Mutating an antibody Fv against a bacterial HMA domain-containing protein

The starting design was an antibody Fv that sat along one helix of a bacterial HMA domain-containing protein. All structures and binding outcomes here were computed, not measured.

Target: MNTVDLDVQGMSCGSCIAKVTDALKELPGVDAVEVHLATGRVQVRGNFDQGNDPLLSTLQQAGYPARLASGDTLSSQSTEGGGRSCCSRNS

Starting design: VH: QVQLPESGPRLVKPSETLSLTCSVSGESINNVALDWTWIRQHPGKGLEWIGNIDPHGGTDYSPSLKTRLTISIDTSKNQFYLRLNSATAADTAVYYCARREYGWDEDGIFYSAIDVWGQGTTVTVSS VL: DIVMTQSPLSLPVTPGEPASISCRSSQSRRNRAGYRRLDWYLQKPGQSPQLLIYLVSKRFSGVPDRFSGSGSGTYFTLKISRVEAEDVGVYYCMQSIGGLSTFGQGTKVEIK

Here is the predicted structure of the unmutated complex.
């Protein structure tokens, strides 16, 4: 039973959290998913005998680019993130 | 107090577009914790989910309606809309707009729920 | 495509007695998508639906504690410990997965 932390882009609305959570929970070996909207972090608990690549590929296929989190990314990514919020249209 | 009145023509001719407006009052429609939802109920039948729209215009549509369905949002008017093209008698129903709230419970478990419903409006598709 | 199947479709009850409604999702436990967001709604005669239970077992604000929800995997249950006359109406389960939502067919609860 392992925990994997992911940095996930494009999560700015509640519907995005639902879609990310559901996409990950469809994968074999995933037991629990915790999404932290303010930081863009997703914690996945489960059994990942096949490695972490399925987690990343399923999120990218769902439209949410992701990478494995490192100790440097939590604070240094800054709250403004790389892009504008996806929850804004015709602003 | 949040209210979600539905409005639009109550009679639609076959092949025309069914168009409804939901006017949200008592809160801003532009809230990242909320989705805006259309649901319908055919005469004597159960509830059917139609689709959702989030404040940035992202949509999810029922697969059975997707090819004819457009849901849109105008945050400046605090309204969201339903358009169903090529209407038939099978689209006769009561249409509800509703609010879907996302959040976390006291244990940190993510949830969603349709917690506020409009009164519903009957739309008849008939020649 | 998820299908939600409720049982029974009609449930005549005697006031003061318990009632139980089941809801089964066509999602298999083998798909690892078992249950996720499962809600219960009540539509009283002549009214819009109202939320009763969300997240399988959490009562919505103002919902009496005689209503309880439970379930795991693809099978979910709504129980009313002591039915009251005001509890009549049609009960719907709804599951939300992957941005899609699906209602069950409804269970009509009426006084016999």
């Amino acid at each position: 039973m392992n925990t994997v932390d992911l940095d996930v882009q494009g999560m700015s609305c509640g519907s995005c959290i639902a879609k990310v959570t559901d996409a990950l929970k469809e994968l074999p070996g995933v037991d629990a998913v915790e999404v932290h909207l303010a930081t863009g972090r997703v914690q996945v608990r489960g059994n990942f005998d096949q490695g972490n690549d399925p987690l990343l590929s399923t999120l990218q296929q769902a439209g949410y680019p992701a990478r494995l989190a490192s100790g440097d990314t939590l604070s240094s990514q800054s709250t403004e993130g790389g892009g504008r919020s996806c929850c804004s249209r015709n602003s | 107090q949040v209210q979600l009145p539905e409005s639009g023509p109550r009679l639609v001719k076959p092949s025309e577009t069914l168009s409804l407006t939901c006017s949200v009052s008592g809160e801003s429609i532009n809230n990242v914790a909320l989705d805006w939802t259309w649901i319908r109920q055919h005469p004597g039948k159960g509830l059917e989910w139609i689709g959702n729209i989030d404040p940035h215009g992202g949509t999810d549509y029922s697969p059975s309606l997707k090819t004819r369905l457009t849901i849109s949002i105008d945050t400046s008017k605090n309204q969201f809309y339903l358009r169903l093209n090529s209407a038939t008698a099978a689209d006769t129903a009561v249409y509800y707009c509703a609010r879907r709230e996302y959040g976390w419970d006291e244990d940190g478990i993510f949830y969603s729920a349709i917690d506020v419903w409009g009164q519903g409006t009957t739309v008849t598709v008939s020649s | 495509d998820i299908v939600m199947t409720q049982s029974p479709l009609s449930l005549p009850v005697t006031p003061g007695e318990p009632a139980s409604i089941s809801c089964r999702s066509s999602q298999s436990r083998r798909n690892r998508a078992g249950y996720r967001r499962l809600d219960w709604y009540l539509q009283k005669p002549g009214q819009s639906p109202q939320l009763l239970i969300y997240l399988v077992s959490k009562r919505f604000s103002g919902v009496p504690d005689r209503f309880s929800g439970s379930g795991s995997g693809t099978y979910f249950t709504l129980k009313i410990s002591r039915v009251e006359a005001e509890d009549v109406g049609v009960y719907y389960c709804m599951q939300s997965i992957g941005g899609l939502s699906t209602f069950g067919q409804g269970t009509k609860v009426e006084i016999k």

Numbering runs sequentially along each chain, not by an antibody scheme. VH covered the start of the helix. VH V32 lay against target C13 and C87 and made a backbone hydrogen bond with G14, VH H56 met C13 and C86, and VH D54 hydrogen-bonded to S15. In CDR-H3, VH Y102, W104 and F110 together covered target G14, S15, I17 and A18. Further along, VH D60 formed a salt bridge with target K19, while target D22 engaged the VL R37 side chain and the VL G98 backbone.

Each round mutated the best design so far, called the template, and was compared with it.

1. VH Y102F with VL R37Y underperformed in silico. The first mutation removed a hydroxyl from the ring over target G14 and S15, and the second removed the charge paired with target D22. Losing that salt bridge was a plausible cost, but the variant could not be docked reliably, so its contacts were unknown.

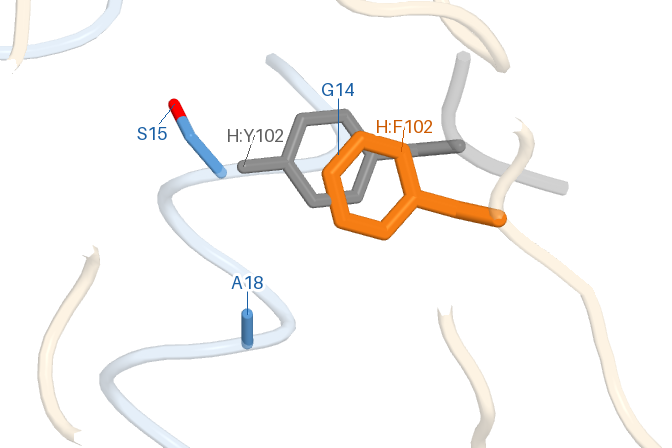
VH Y102F beside target G14, S15 and A18, with the old side chain gray, the new one orange and target residues blue. In every panel, a dashed line is a polar contact in that particular model; the text counts only contacts that most of the models share.

2. For VH V32S/D60R, predicted binding was reduced. Valine had offered a nonpolar surface to target C13 and C87, and aspartate had complemented K19. A small polar serine and a positive arginine probably suited those partners less well, though no trustworthy pose emerged to show it.

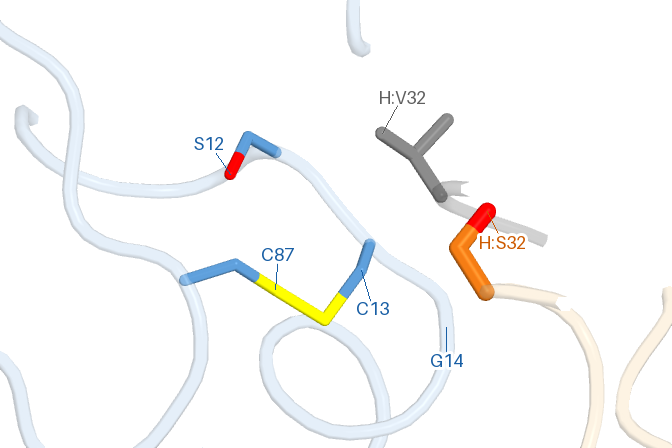
VH V32S with target S12, C13, G14 and C87.

3. VH Y102R with VL N31P was computed to be unfavorable. A flexible cation replaced the ring on target G14 and S15, and proline, which restricts the backbone, replaced a CDR-L1 asparagine that grazed target E26. The binding mode was again uncertain, and the two effects could not be separated.

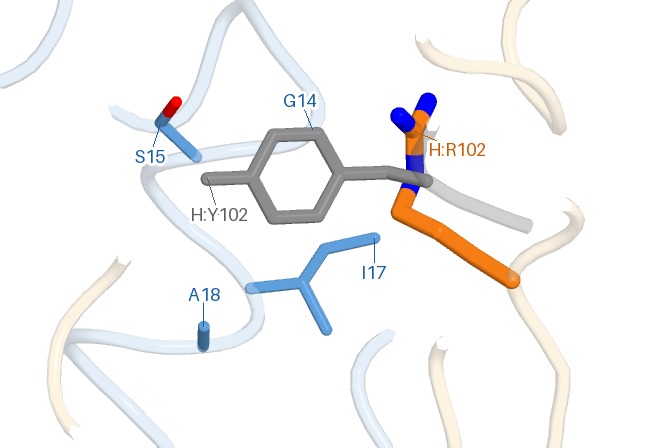
VH Y102R with target G14, S15, I17 and A18.

4. With VH D35S and VL G34A, predicted affinity was higher. The aspartate had only brushed target S15, and neither new residue held a steady contact. Elsewhere, VH H56 gained a hydrogen bond to target S12 and VH Y102 reached A18, suggesting an indirect effect on how the loops sat. Both mutations entered the template.

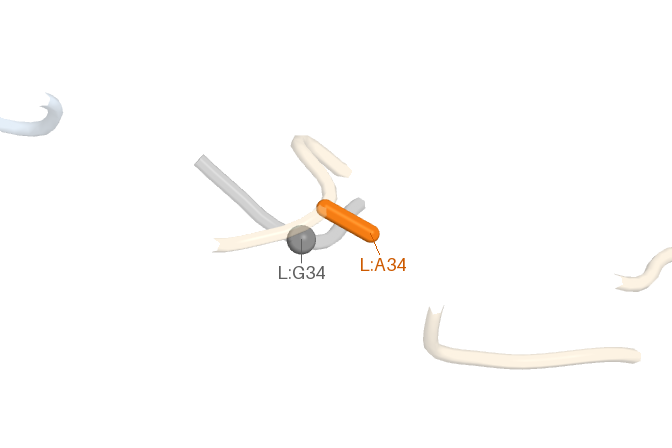
VL G34A, with no target residue near enough to be drawn.

5. VH D54N/F110R was predicted to be very harmful. VH D54 had touched target C13 and hydrogen-bonded to S15, while VH F110 had covered I17 and A18. Placing a charge on that nonpolar patch was a likely problem, and asparagine may have been a weaker partner for S15, but the modelled complex was too uncertain to tell.

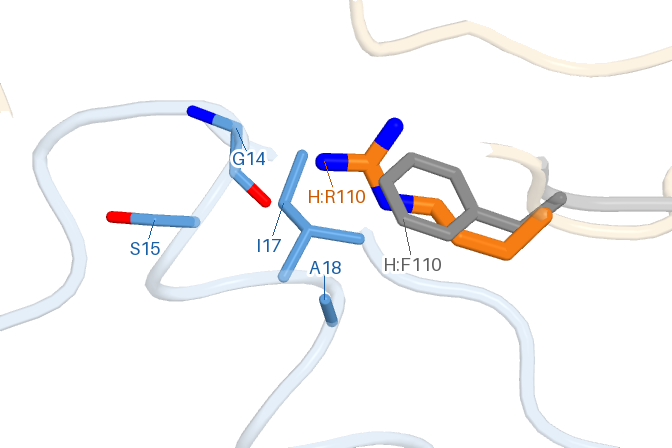
VH F110R, laid onto the earlier design's pose, with target G14, S15, I17 and A18.

6. VL R36Y/I97D outperformed the template in silico. Tyrosine lightly touched target E26, where arginine had made no lasting contact, and VL N31 gained contact with target L27. The new aspartate sat near the like charges of target D22 and E26, which isoleucine had only skimmed, so the direct contacts explained the gain poorly. Both mutations were carried forward.

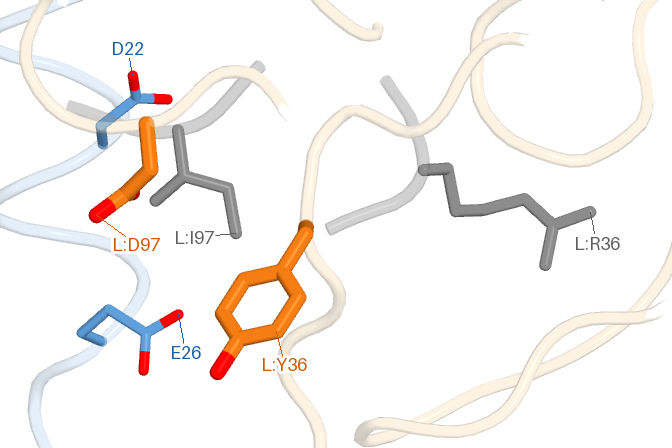
VL I97D and R36Y with target D22 and E26.

7. Predicted affinity was lower for VH D115E with VL Y36N. Neither acid at VH 115 engaged the target. The smaller asparagine lost the tyrosine's light touch on target E26, although VL Y35 settled against K25. The missing ring was the more obvious suspect, but it was not tested alone here.

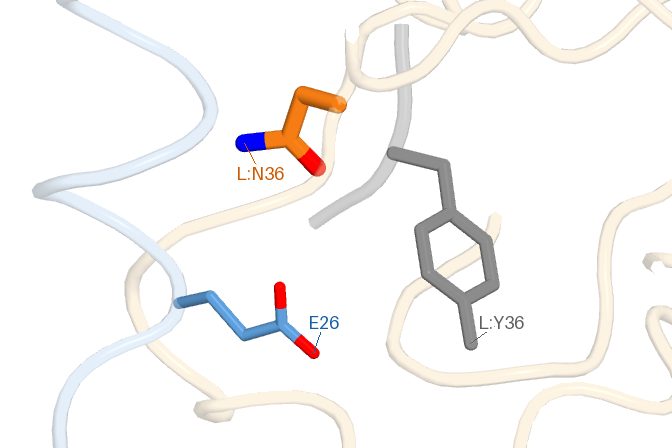
VL Y36N with target E26.

8. VH Y102F with VL Y35H was computed to be strongly unfavorable. Phenylalanine kept the contacts with target G14 and S15 but lost A18. At VL 35, faint contact with target K25 gave way to a backbone hydrogen bond. These modest changes did not account for so large a drop.

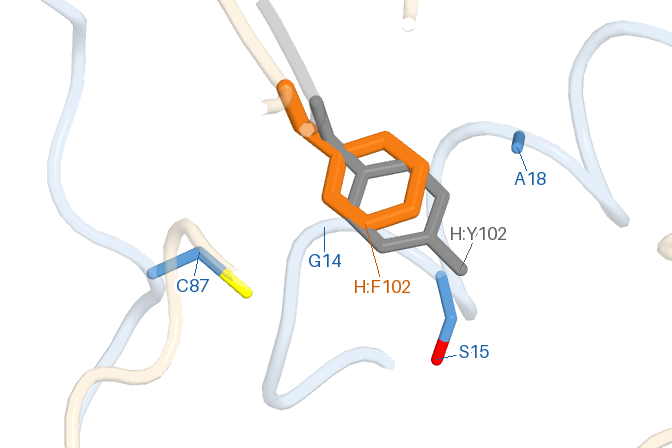
VH Y102F with target G14, S15, A18 and C87.

9. VL A34E underperformed in silico. In this template the alanine rested against target K25, and although glutamate might have paired with that lysine, it made no stable contact. VL N31 also lost target L27. A small side chain apparently let this part of CDR-L1 lie closer.

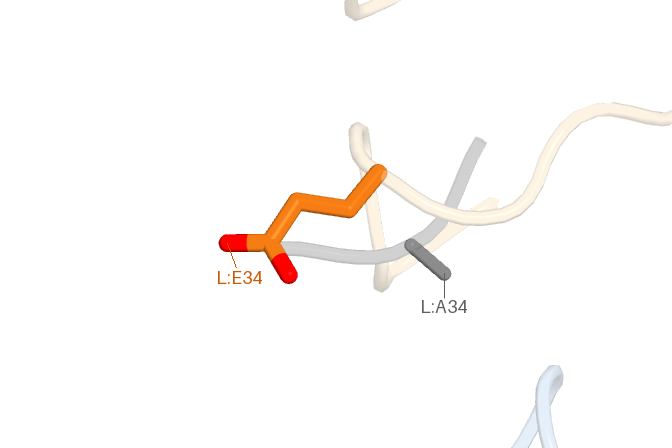
VL A34E, with the old binder laid onto the new pose and no target residue near enough to be drawn.

10. VL Y36S reduced predicted binding. Serine lost the marginal contact with target E26, and the pose shifted. As a single mutation, this suggested that the tyrosine did more to position the binder than its light contact implied.

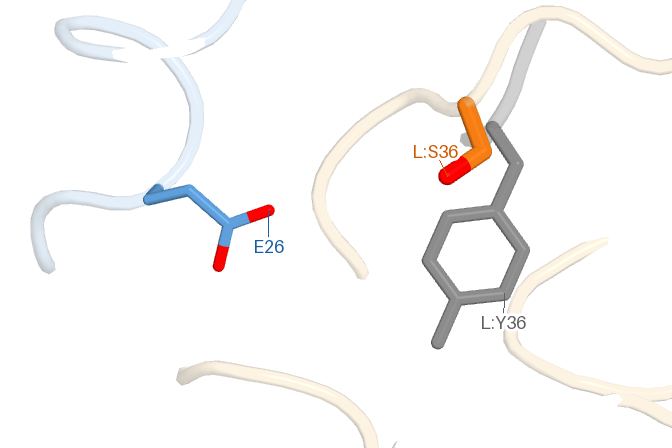
VL Y36S with target E26.

11. For VL N31Q, predicted affinity was much lower. By now the asparagine hydrogen-bonded to the backbone of target K25, L27 and V30 and nestled against E26, L27 and P28, where the helix ends in a loop. Glutamine kept none of this, and the pose moved, bringing VL Y35 against target K25. The amide was the same, so the extra methylene probably put it out of register.

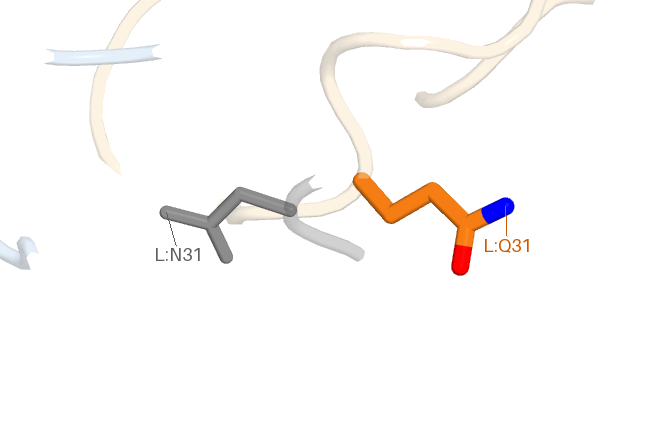
VL N31Q, with the old binder laid onto the new pose and no target residue near enough to be drawn.

12. VL Y36V/R37M was predicted to be very harmful. Valine just reached target K25, where tyrosine had grazed E26. Methionine, long but uncharged, replaced the salt bridge to target D22 with glancing contacts on D22 and K25. This charged stretch of helix seemed to want polar partners, though the loss could not be divided between the mutations.

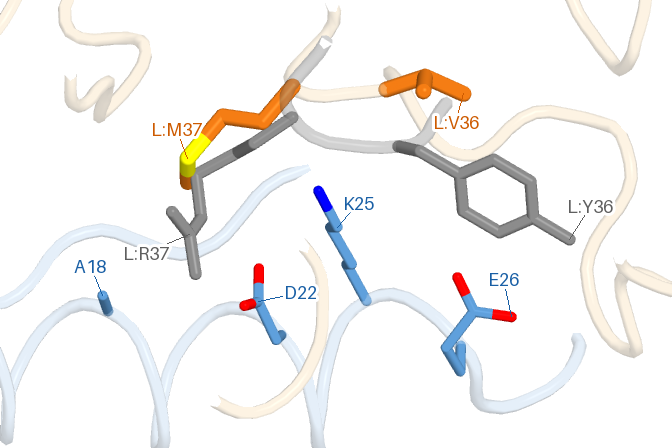
VL R37M and Y36V with target A18, D22, K25 and E26.

13. With VH A33M, predicted binding was greatly improved. Alanine had made no consistent contact, whereas methionine reached target I17, plausibly extending the nonpolar cover from CDR-H3. VL R30 also gained contact with target P28, while VH Y102 gave up A18. This variant became the template.

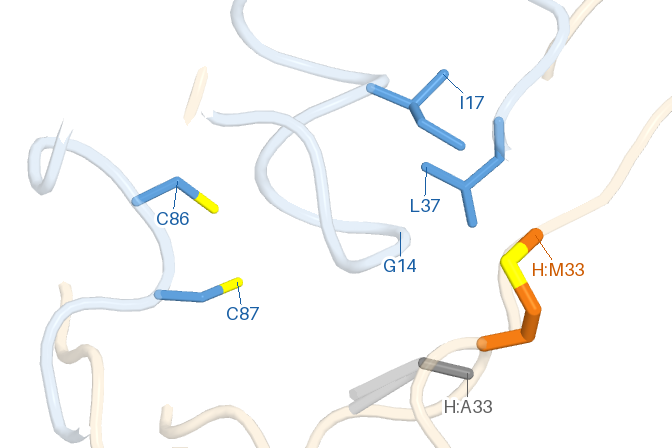
VH A33M with target G14, I17, L37, C86 and C87.

14. VL N31R was computed to be unfavorable. Arginine formed salt bridges with target D22 and E26, but gave up the asparagine's hydrogen bonds to the backbone of K25, L27 and V30. VL R30 also left target P28. The new charge pairs apparently could not replace that close fit.

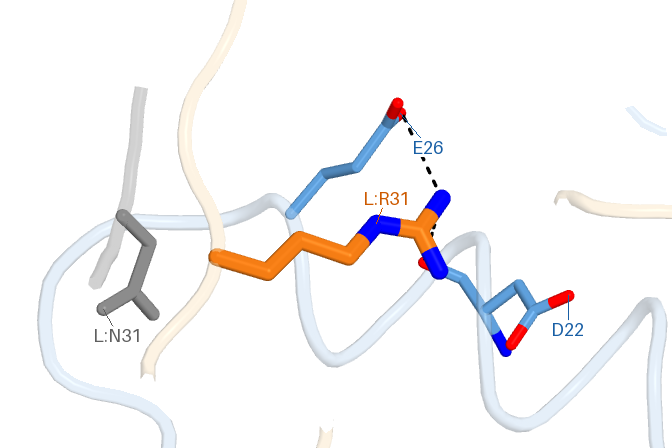
VL N31R, with the old binder laid onto the new pose, beside target D22 and E26.

15. VL Y36R/D97I, which reversed round 6, lowered predicted affinity. In this template the tyrosine hydrogen-bonded to target D22 and leaned on K25, and arginine did neither. Isoleucine removed the like charge near D22 but made only faint contact with D22 and E26. VL R30 and N31 both lost target P28, and VL N31 also lost E26, so the Y36/D97 pair may have helped seat CDR-L1.

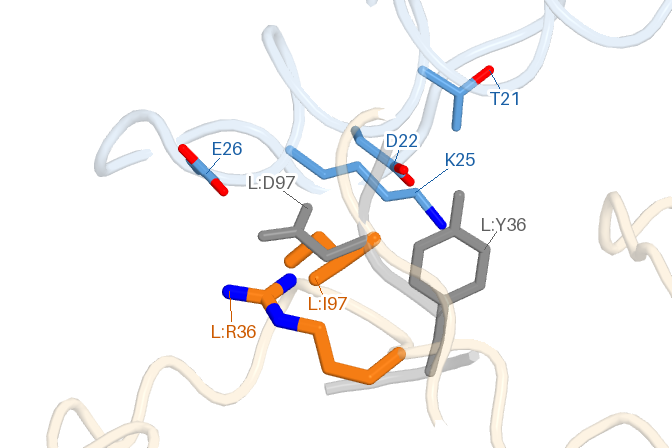
VL D97I and Y36R with target T21, D22, K25 and E26.

16. VH Y102H with VL G99D underperformed by a wide margin in silico. Histidine still covered target G14 and S15. Aspartate turned a slight contact with target K19 into a salt bridge, and the VL G98 backbone also bonded to K19. However, VL N31 lost its hydrogen bond to the target K25 backbone and its contacts with L27 and P28, which may have outweighed those gains.

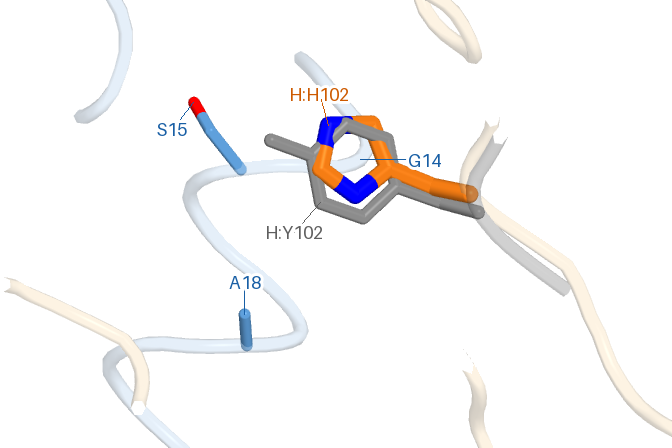
VH Y102H with target G14, S15 and A18.

17. VL R29Y was predicted to be harmful. Tyrosine still lay against target E26 but could not reproduce the arginine's salt bridge. VL R30 and N31 lost target P28, and VH M33 lost I17, suggesting that this charge pair helped to hold the wider interface in place.

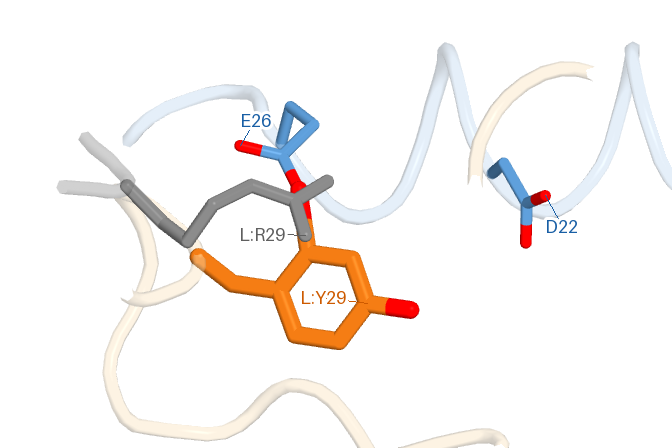
VL R29Y with target D22 and E26.

18. For VL R29K/N31T, predicted binding was reduced. Lysine preserved the salt bridge to target E26, but threonine only skimmed K25, E26 and L27, without the asparagine's hydrogen bonds to the backbone. The contacts of VH M33 with target I17 and VL R30 with P28 also disappeared. Given rounds 11 and 14, threonine was the likelier cause, although lysine was never tested alone.

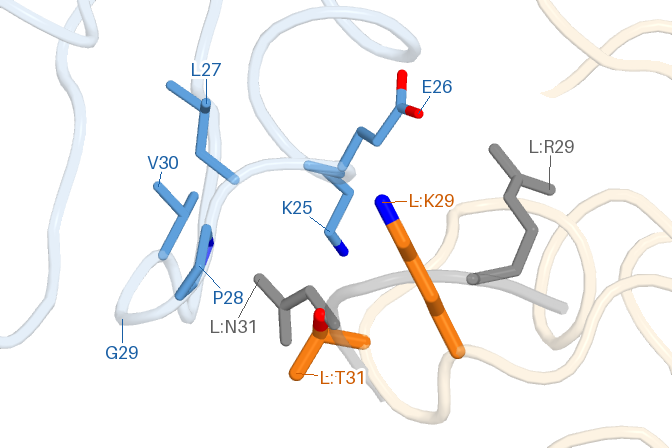
VL N31T and R29K with target K25, E26, L27, P28, G29 and V30.

The best design overall came from round 13 and carried VH A33M/D35S and VL G34A/R36Y/I97D. Its interface was modelled with confidence, and its predicted binding was greatly improved over the start.

Final design: VH: QVQLPESGPRLVKPSETLSLTCSVSGESINNVMLSWTWIRQHPGKGLEWIGNIDPHGGTDYSPSLKTRLTISIDTSKNQFYLRLNSATAADTAVYYCARREYGWDEDGIFYSAIDVWGQGTTVTVSS VL: DIVMTQSPLSLPVTPGEPASISCRSSQSRRNRAAYYRLDWYLQKPGQSPQLLIYLVSKRFSGVPDRFSGSGSGTYFTLKISRVEAEDVGVYYCMQSDGGLSTFGQGTKVEIK

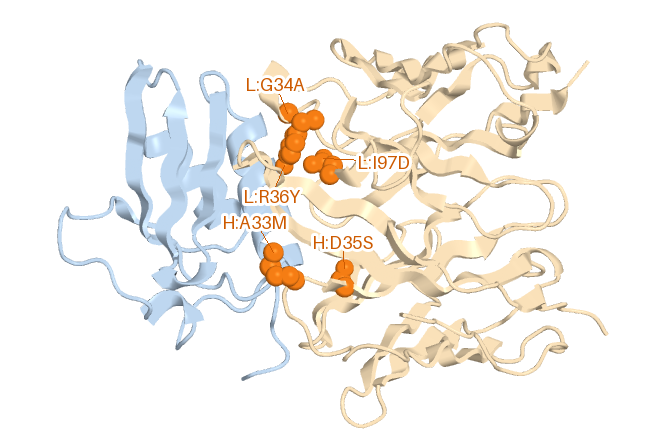
The whole final complex, with the target pale blue, the binder pale orange and side chains that differ from the start as orange spheres.

The predictions favored a binder that gripped both ends of the target helix. Around target G14, I17 and A18, they favored nonpolar cover from VH M33, W104 and F110, with methionine the clearest single gain. Nearby, VH V32 and H56 met the target's cysteine-bearing loops, VH D54 bonded to S15, and VH Y102 lay over G14 and S15. Every replacement of VH Y102 fared worse, but always alongside another mutation.

Along the helix, they favored complementary charges: VH D60 for target K19, VL R37 for D22 and VL R29 for E26, with only the last tested alone. They also preferred tyrosine at VL 36, against target D22 and K25, and a small residue at VL 34. VL D97 was tolerated near target D22, but was never shown to help by itself. At the helix end, they favored asparagine at VL 31, whose short amide fitted the backbone of target K25, L27 and V30.

The changes to avoid, by these predictions, were replacing VL N31, shrinking VL Y36, removing the existing charge pairs and, less certainly, putting a charge over target I17 and A18. New salt bridges did not pay when they came at the expense of the fit around VL N31.